# Changing a nanobody against a DUF3224 protein

The target is a DUF3224 domain-containing protein from Alteromonadales.

Target sequence: MEHQGSFSIQKWDEDVLTERGEGVKTTQAIIKQAYEGAMAGGSEVAFLMSYQSSAQAVFTGFESFVGAINGLRGSVTFQHSGRFDNGIASSEFVSIPASTTGELSGKHITGRFTSGEAGIARYEISVSS

Starting nanobody, numbered sequentially along the chain: QVQLQESGGGLVQPGGSLRLSCAASGRIDSSYVMSWFRQAPGKEREFVAVAYGNVDKTFYADSVQGRFTVSRDDAKNTVYLQMNSLKPEDTAVYYCAIAGGAGPGTAGTYWGQGTQVTVSS

Modelled complex:
């Protein structure tokens, strides 16, 4: 059974919430993603970003996924904790209990992604009941 | 597979400008992420800039923010780094890197050979 894949960023809207200069700011990012591999479908992410410099941030937020995971169709919300560090993004994420629908109902999903050098987004997941 | 060749480096006085180019010999499209890195003698390679071509997002290291601009010419299959207000601290070999592909079997980072930039009076 596939446990990995990649995603591409389809849209990235970002609004500044507070700004203190020299790249130190908080923002809200709304990002649309397209998944291939073990997850196939689309998602919308709402992240709160805390930049400590122009290209270094930590972030948290939620991702609403719709599609198939290992061929099981449905939807799920993931909670993320991650960072962006000079062209490398990474996050650990977990499905929110009771957010699964359809064939995903009752599944628990955890995972991580990393963009590696130059921004390739690859993810790995574990699915359990 | 993508092959990359940097050019445009050279010797320049402090306060001067250079434009680096990175020509790709393979197919690249907007889903590819393009980055510039640099390495001074005896130091670790450090991030300079990244561009997410399909979503019009760029990020710069604090040390170059406001002085460097990354851009892309899809007709020439080339990406650029415009470097203004150069300082001696910018002296390094500059590398471009392109990473892309969504999906299994396409993940990978391609690096150029590097081009030397020397900022000295």
């Amino acid at each position: 059974m596939e446990h990995q894949g990649s995603f591409s960023i389809q849209k990235w809207d970002e609004d500044v919430l507070t700004e203190r200069g020299e790249g130190v700011k908080t923002t809200q990012a709304i990002i649309k993603q397209a998944y291939e591999g073990a997850m196939a479908g689309g998602s919308e992410v709402a992240f709160l970003m805390s930049y400590q410099s122009s290209a270094q941030a930590v972030f948290t937020g939620f991702e609403s996924f719709v599609g198939a995971i290992n061929g099981l169709r449905g939807s799920v919300t993931f909670q993320h904790s991650g960072r962006f560090d000079n062209g490398i993004a990474s996050s650990e994420f977990v499905s929110i209990p009771a957010s699964t629908t359809g064939e995903l109902s009752g599944k628990h999903i955890t995972g991580r992604f990393t963009s590696g050098e130059a921004g390739i987004a690859r993810y790995e997941i574990s699915v359990s009941s | 597979q993508v092959q990359l060749q940097e050019s445009g480096g050279g010797l320049v006085q402090p306060g001067g400008s250079l434009r680096l180019s990175c020509a790709a010999s393979g197919r690249i499209d907007s889903s590819y992420v393009m980055s510039w890195f640099r390495q001074a003698p005896g130091k670790e390679r450090e991030f300079v800039a990244v561009a997410y071509g399909n979503v019009d997002k760029t990020f710069y290291a604090d040390s170059v923010q406001g002085r460097f601009t990354v851009s892309r010419d899809d007709a020439k299959n080339t990406v650029y780094l415009q470097m203004n207000s150069l300082k001696p601290e910018d002296t390094a070999v500059y590398y471009c890197a392109i990473a892309g592909g969504a999906g299994p079997g396409t993940a990978g980072t391609y690096w150029g050979q590097g081009t030397q930039v020397t900022v000295s009076s």

All structures and binding effects described here were computed by a prediction model, not measured at the bench.

## V50Y, F59E and A99L

In the nanobody's CDR2, Val50 grazed target Gly87, and Phe59 packed against target Trp12, Tyr51 and Phe84. Ala99 in CDR3 rested on target Ala118 and Ile120.

Predicted binding was reduced, and no reliable pose emerged. Putting a charge into an aromatic cluster was probably costly, although either enlarged side chain could also have interfered.

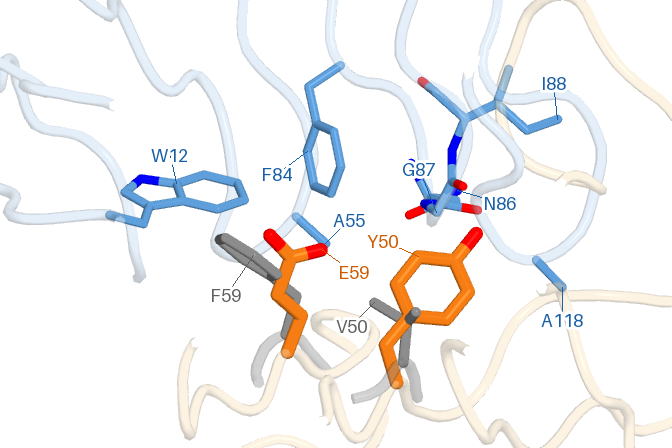
F59E and V50Y near target Trp12, Phe84 and Gly87, with old side chains gray, new ones orange and target residues blue. These views use one predicted model apiece and draw its polar contacts as dashes; the description keeps to bonds found in a majority of the models.

## N54F and A107L

Asn54 in CDR2 hydrogen-bonded to the backbone of target Ile9, while Ala107 in CDR3 brushed target Ile120 and Arg122.

The calculation disfavored this mutant and could not place it confidently. Phenylalanine cannot make asparagine's side-chain hydrogen bond, which may explain part of the loss.

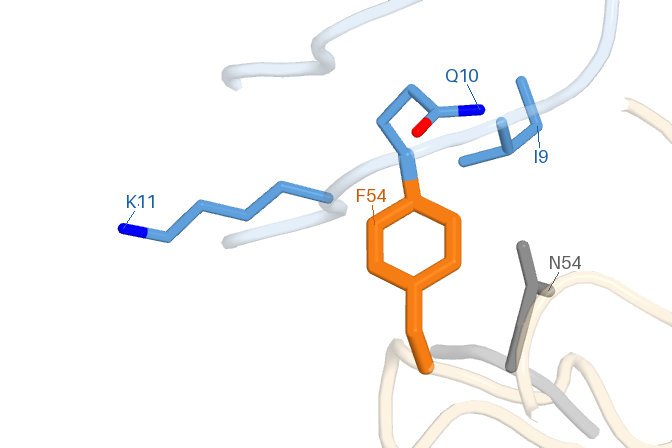
N54F beside target Ile9, Gln10 and Lys11.

## V55I and G103I

Val55 in CDR2 lay against target Ile9, Lys11 and Trp12. Gly103 in CDR3 lightly touched target Ser6 and Glu36.

The predicted effect was negative, with the pose left uncertain. Valine to isoleucine is conservative, so lost glycine flexibility is a plausible but untested cause.

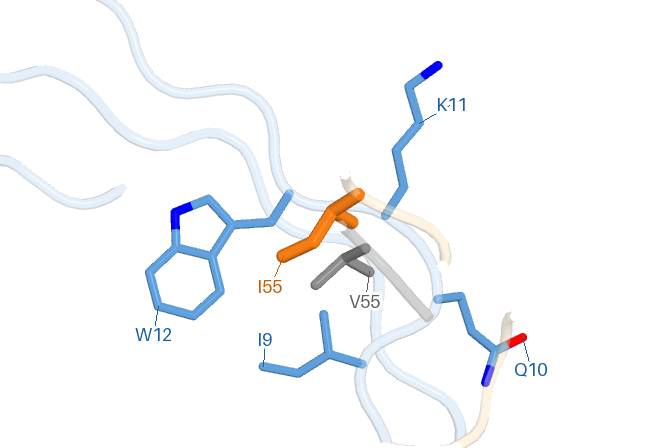
V55I with target Ile9, Lys11 and Trp12.

## K57M, I98F and G108N

Lys57 in CDR2 packed on target Trp12 and formed a salt bridge with target Glu14. In CDR3, Ile98 had no lasting contact and Gly108 skimmed target Ile120.

This mutant was disfavored and had no dependable pose. Methionine keeps a long nonpolar chain but gives up the salt bridge, one likely cost.

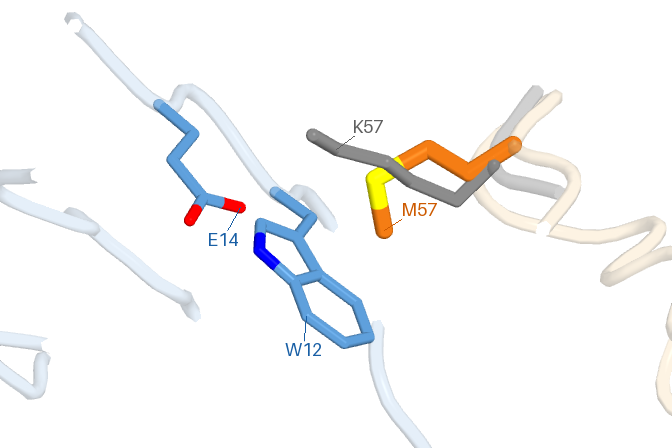
K57M next to target Trp12 and Glu14.

## N54I and G100L

These changes replaced Asn54, with its hydrogen bond to target Ile9, and CDR3's Gly100, which just reached target Ile120.

Predicted binding was reduced, again without a trustworthy pose. Both hydrophobic replacements of Asn54 had fared poorly, suggesting that its polar group mattered here, though neither was tested alone.

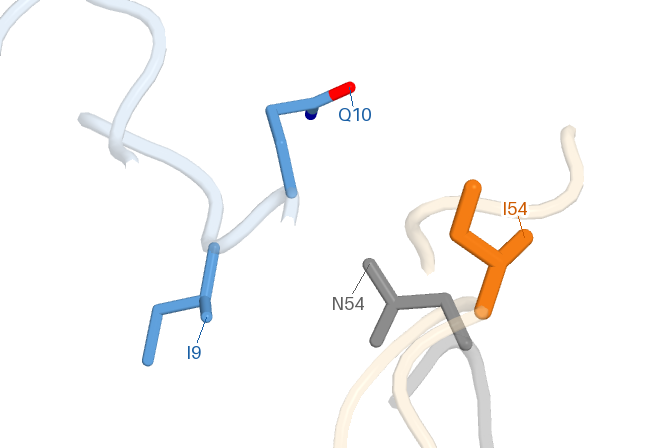
N54I near target Ile9 and Gln10.

## S35I and A99P

Ser35 in CDR1 made slight contact with target Ala118, and Ala99 packed on target Ala118 and Ile120.

The calculation disfavored the pair and settled on no clear pose. Together with the earlier leucine, proline's result hinted that position 99 suits a small, ordinary residue.

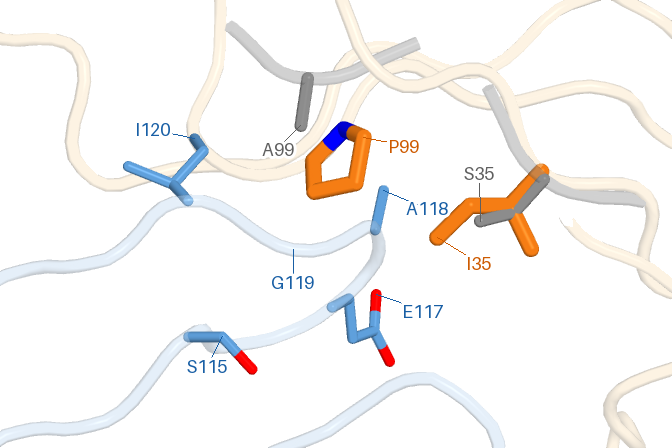
A99P and S35I facing target Ala118, Gly119 and Ile120.

## V33M, S35T and Y52W

In CDR1, Val33 sat on target Ala118 and Gly119, with Ser35 at the edge of the same alanine. Tyr52 in CDR2 packed against target Ile9 and Trp12.

The predicted effect was negative, and placement was unreliable. All three side chains grew, perhaps crowding an already close fit.

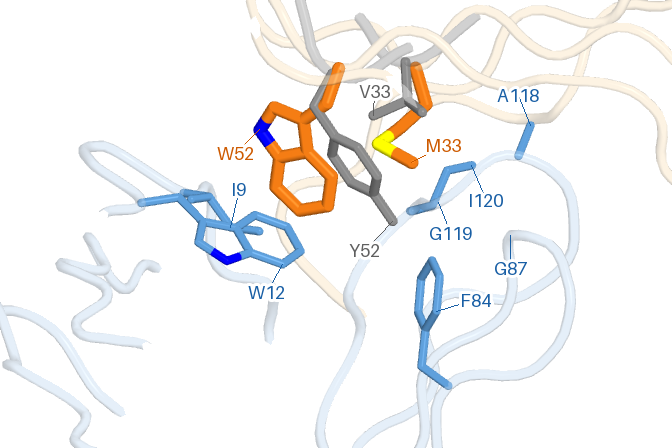
Y52W and V33M among target Ile9, Trp12, Ala118 and Gly119.

## Y52W and A102R

Here the change at Tyr52, the partner of target Ile9 and Trp12, accompanied one at CDR3's Ala102, which grazed target Ser6, Ser8 and Glu36.

Predicted binding was reduced, with no convincing pose. Tryptophan was common to this mutant and the last, so its ring may fit poorly, but arginine could have contributed.

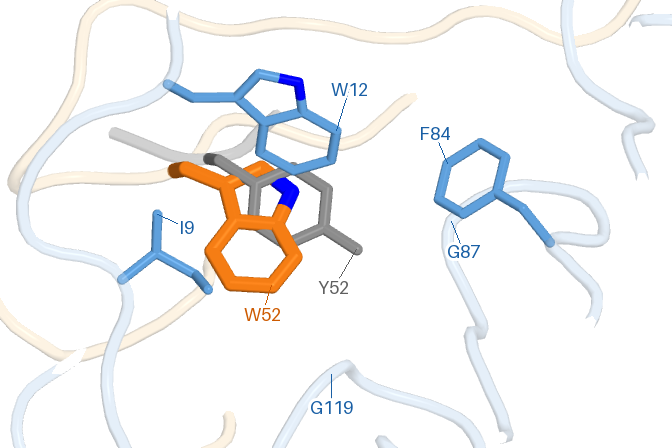
Y52W with target Ile9, Trp12 and Phe84.

## S31T and G108Q

Ser31 in CDR1 had no steady partner, and Gly108 only brushed target Ile120.

Predicted binding was improved, and this mutant became the baseline. Thr31 lightly touched target Ile9 and Gln10, Gln108 still skimmed target Ile120, and the nanobody's Val33 stopped packing on target Ala118. These small differences do not explain the gain.

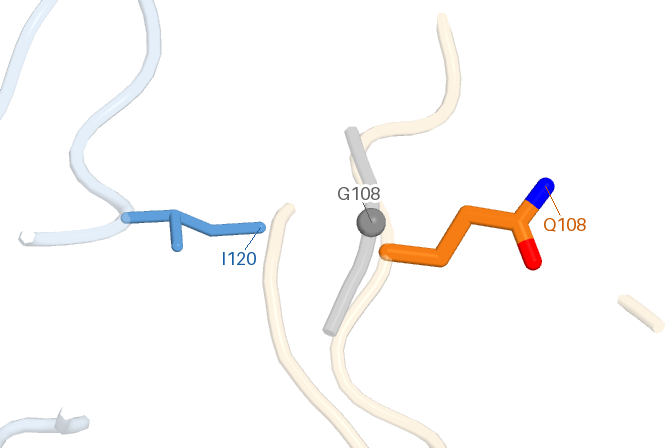
G108Q beside target Ile120.

## G103R and T106Y

Within CDR3, Gly103 made marginal contact with target Glu36, while Thr106 made no consistent contact.

The calculation disfavored the mutant relative to the new baseline. Arg103 formed no salt bridge with target Glu36, and Tyr106 found no partner. The nanobody's Pro104 and Ala107 gained packing on target Glu36 and Ile120, respectively, while its Phe37 lost target Ala118. The contacts offer no clear cause.

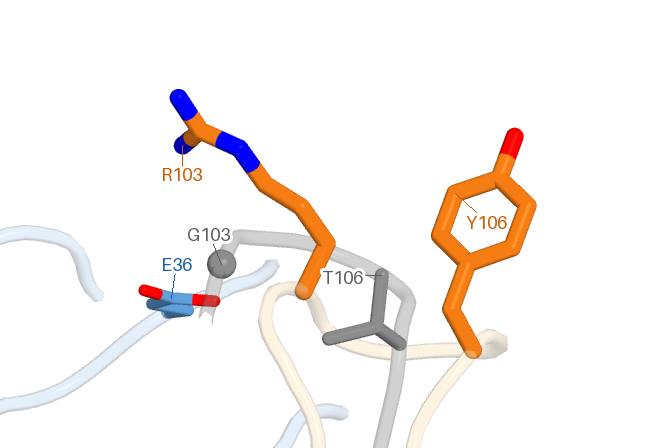
G103R and T106Y near target Glu36.

## Y32L and Q108R

Tyr32 in CDR1 had no stable contact with the target, and Gln108 lay at the fringe of target Ile120.

Predicted binding was greatly improved, making this the baseline. Leu32 packed on target Ser8, whereas Arg108 had no steady partner. The nanobody's Lys57 gained a hydrogen bond to target Tyr51, and its Gln65 lost one to target Ser54. Leucine may fit the target strand better than tyrosine, but the two changes were not separated.

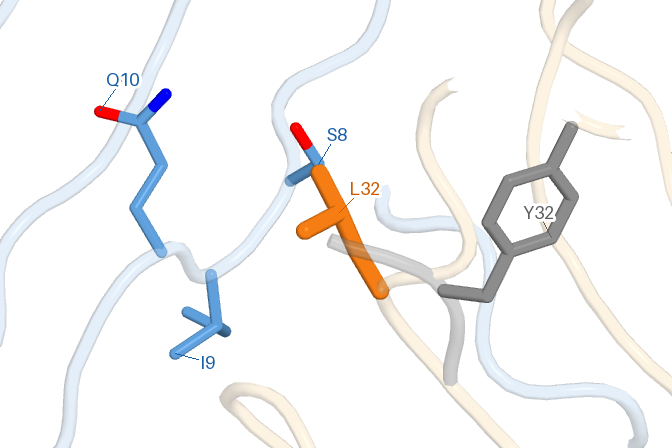
Y32L alongside target Ser8, Ile9 and Gln10.

## S35R, G53L and G103L

Ser35 grazed target Ala118, Gly53 in CDR2 grazed target Ile9, and Gly103 now had no regular contact.

The predicted effect was strongly negative. Arg35 hydrogen-bonded to the backbone of target Gly87, Gly116 and Glu117, while neither leucine engaged. The pose shifted: CDR2 gained some contacts, but Leu32 lost target Ser8 and framework Phe37 lost target Glu117 and Ala118. Arginine's bulk may have displaced the nanobody, so new hydrogen bonds need not mean a better fit.

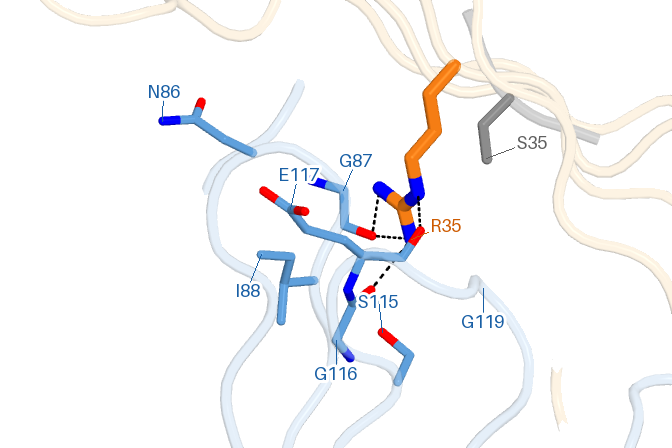
S35R with target Gly87, Gly116 and Glu117.

## F59N and T106I

Phe59 nestled against target Trp12, Tyr51 and Phe84, while Thr106 had no persistent partner.

Predicted binding was sharply reduced, and the pose became uncertain. Asparagine is uncharged, so this result and the earlier glutamate point toward loss of the aromatic ring as a shared problem.

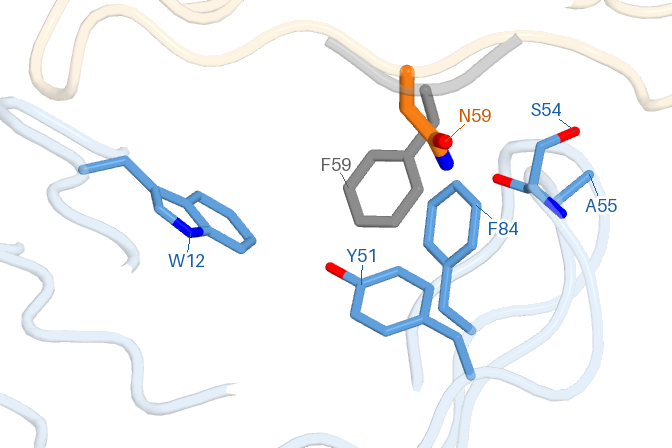
F59N facing target Trp12, Tyr51 and Phe84.

## L32V, V33T and A107S

Leu32 packed on target Ser8, Val33 just touched target Gly119, and Ala107 rested on target Ile120.

The calculation strongly disfavored this mutant. Val32 lost steady contact, although Thr33 packed on target Ala118 and the backbone of Ser107 hydrogen-bonded to target Arg122. The nanobody's Phe37 lost target Ala118, and its Lys57 lost the bond to target Tyr51. Valine may be too short to stand in for leucine.

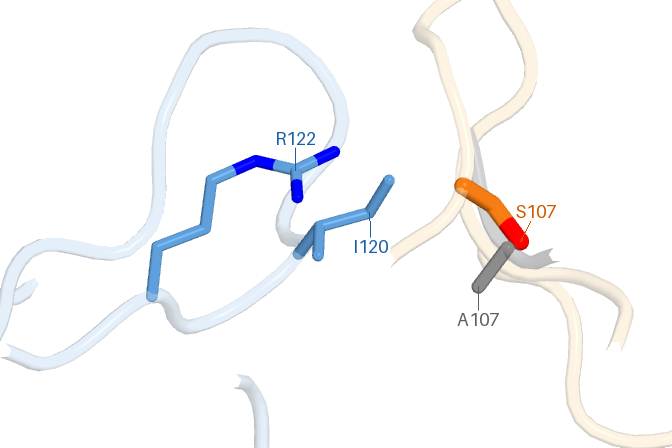
A107S near target Ile120 and Arg122.

## Y52I, F59E and G105E

Tyr52 covered target Ile9 and Trp12, and Phe59 met target Trp12, Tyr51 and Phe84. The backbone of CDR3's Gly105 hydrogen-bonded to target Glu36.

Predicted binding was much reduced, with no credible pose. Removing both rings from target Trp12 probably hurt, and Glu105 may have repelled target Glu36.

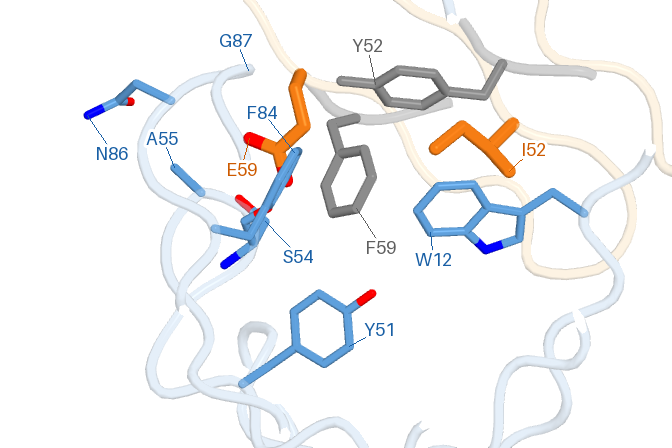
F59E and Y52I around target Trp12, Tyr51 and Phe84.

## D56Q, P104L and G105K

Asp56 in CDR2 packed on target Trp12 and hydrogen-bonded to its backbone. Pro104 brushed target Glu36, to which Gly105 made a backbone hydrogen bond.

The predicted effect was positive, and the mutant became the baseline. Gln56 bonded to the backbone of target Gln10 and Trp12 and packed on target Lys11. Leu104 lay against target Ser6, Phe7, Ser8, Tyr35, Glu36 and Ile120, adding a backbone hydrogen bond to that glutamate. Lys105 kept its predecessor's bond without forming a salt bridge. Leucine's broad packing is a likely contributor, though it was not isolated.

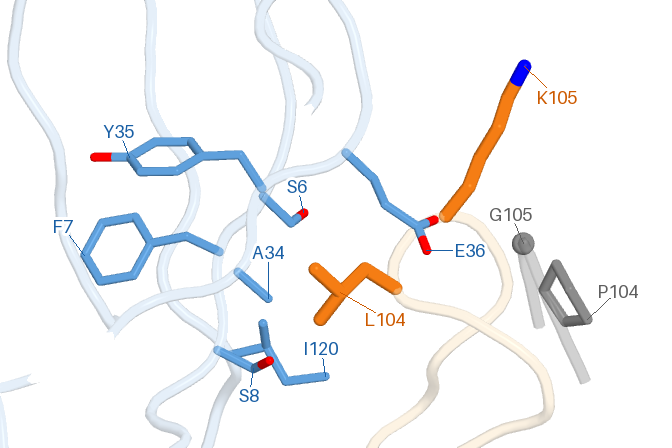
P104L and G105K with target Phe7, Tyr35, Glu36 and Ile120.

## K57D and L104D

Lys57 joined target Trp12, Glu14 and Tyr51 through packing, a salt bridge and a hydrogen bond, respectively. Leu104 covered the patch around target Phe7, Tyr35 and Glu36.

The calculation heavily disfavored the pair and found no secure pose. Each aspartate would face a target glutamate while giving up nonpolar contact, so either could be responsible.

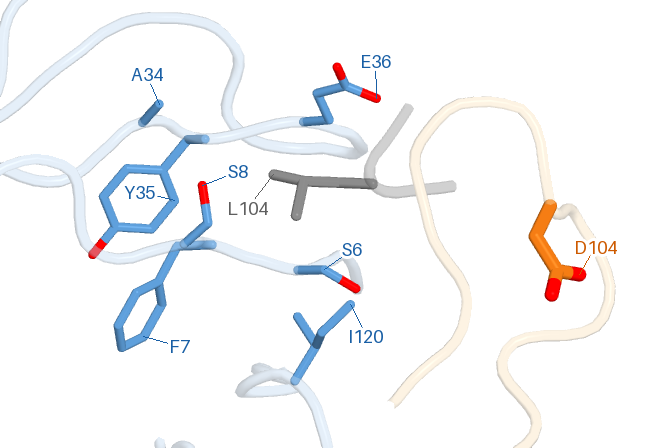
L104D near target Phe7, Tyr35, Glu36 and Ile120.

## The resulting design

The best design carried S31T, Y32L, D56Q, P104L, G105K and G108R, the last by way of glutamine. Its predicted binding was greatly improved over the start, and its modelled interface was confident.

Final sequence: QVQLQESGGGLVQPGGSLRLSCAASGRIDSTLVMSWFRQAPGKEREFVAVAYGNVQKTFYADSVQGRFTVSRDDAKNTVYLQMNSLKPEDTAVYYCAIAGGAGLKTARTYWGQGTQVTVSS

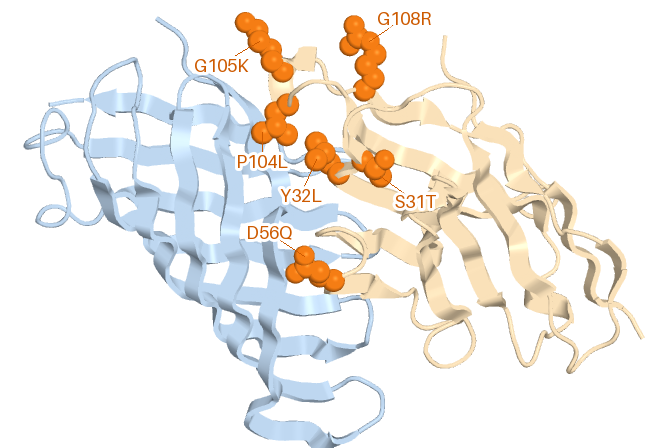
The final complex, with the target pale blue, the nanobody pale orange and side chains that differ from the start as orange spheres.

## What this target wants from a binder

Because changes always came in groups, preferences at single positions are inferences.

In CDR2, the predictions favor Tyr52 and Phe59 as aromatic partners for target Trp12 and its neighbors. They also favor a positive Lys57 facing target Glu14, and polar side chains at 54 and 56 that can reach the target's backbone. Leucine is favored at 32, against target Ser8, and at 104, against the patch around target Phe7 and Tyr35.

The unchanged framework carried much of the modelled interface too. Arg45 paired with target Glu117, Phe37 and Trp111 packed on target Glu117 and Ala118, and Phe47 rested on target Asn86 and Gly87. The nanobody's Tyr60 and Asp62 hydrogen-bonded to target Ser54.

The predictions argue against polar replacements of Phe59, tryptophan or isoleucine at 52, and acidic side chains at 57, 104 or 105, near the target's glutamates. They favor keeping nanobody positions 35, 99 and 103 small, since every mutant that enlarged one was disfavored.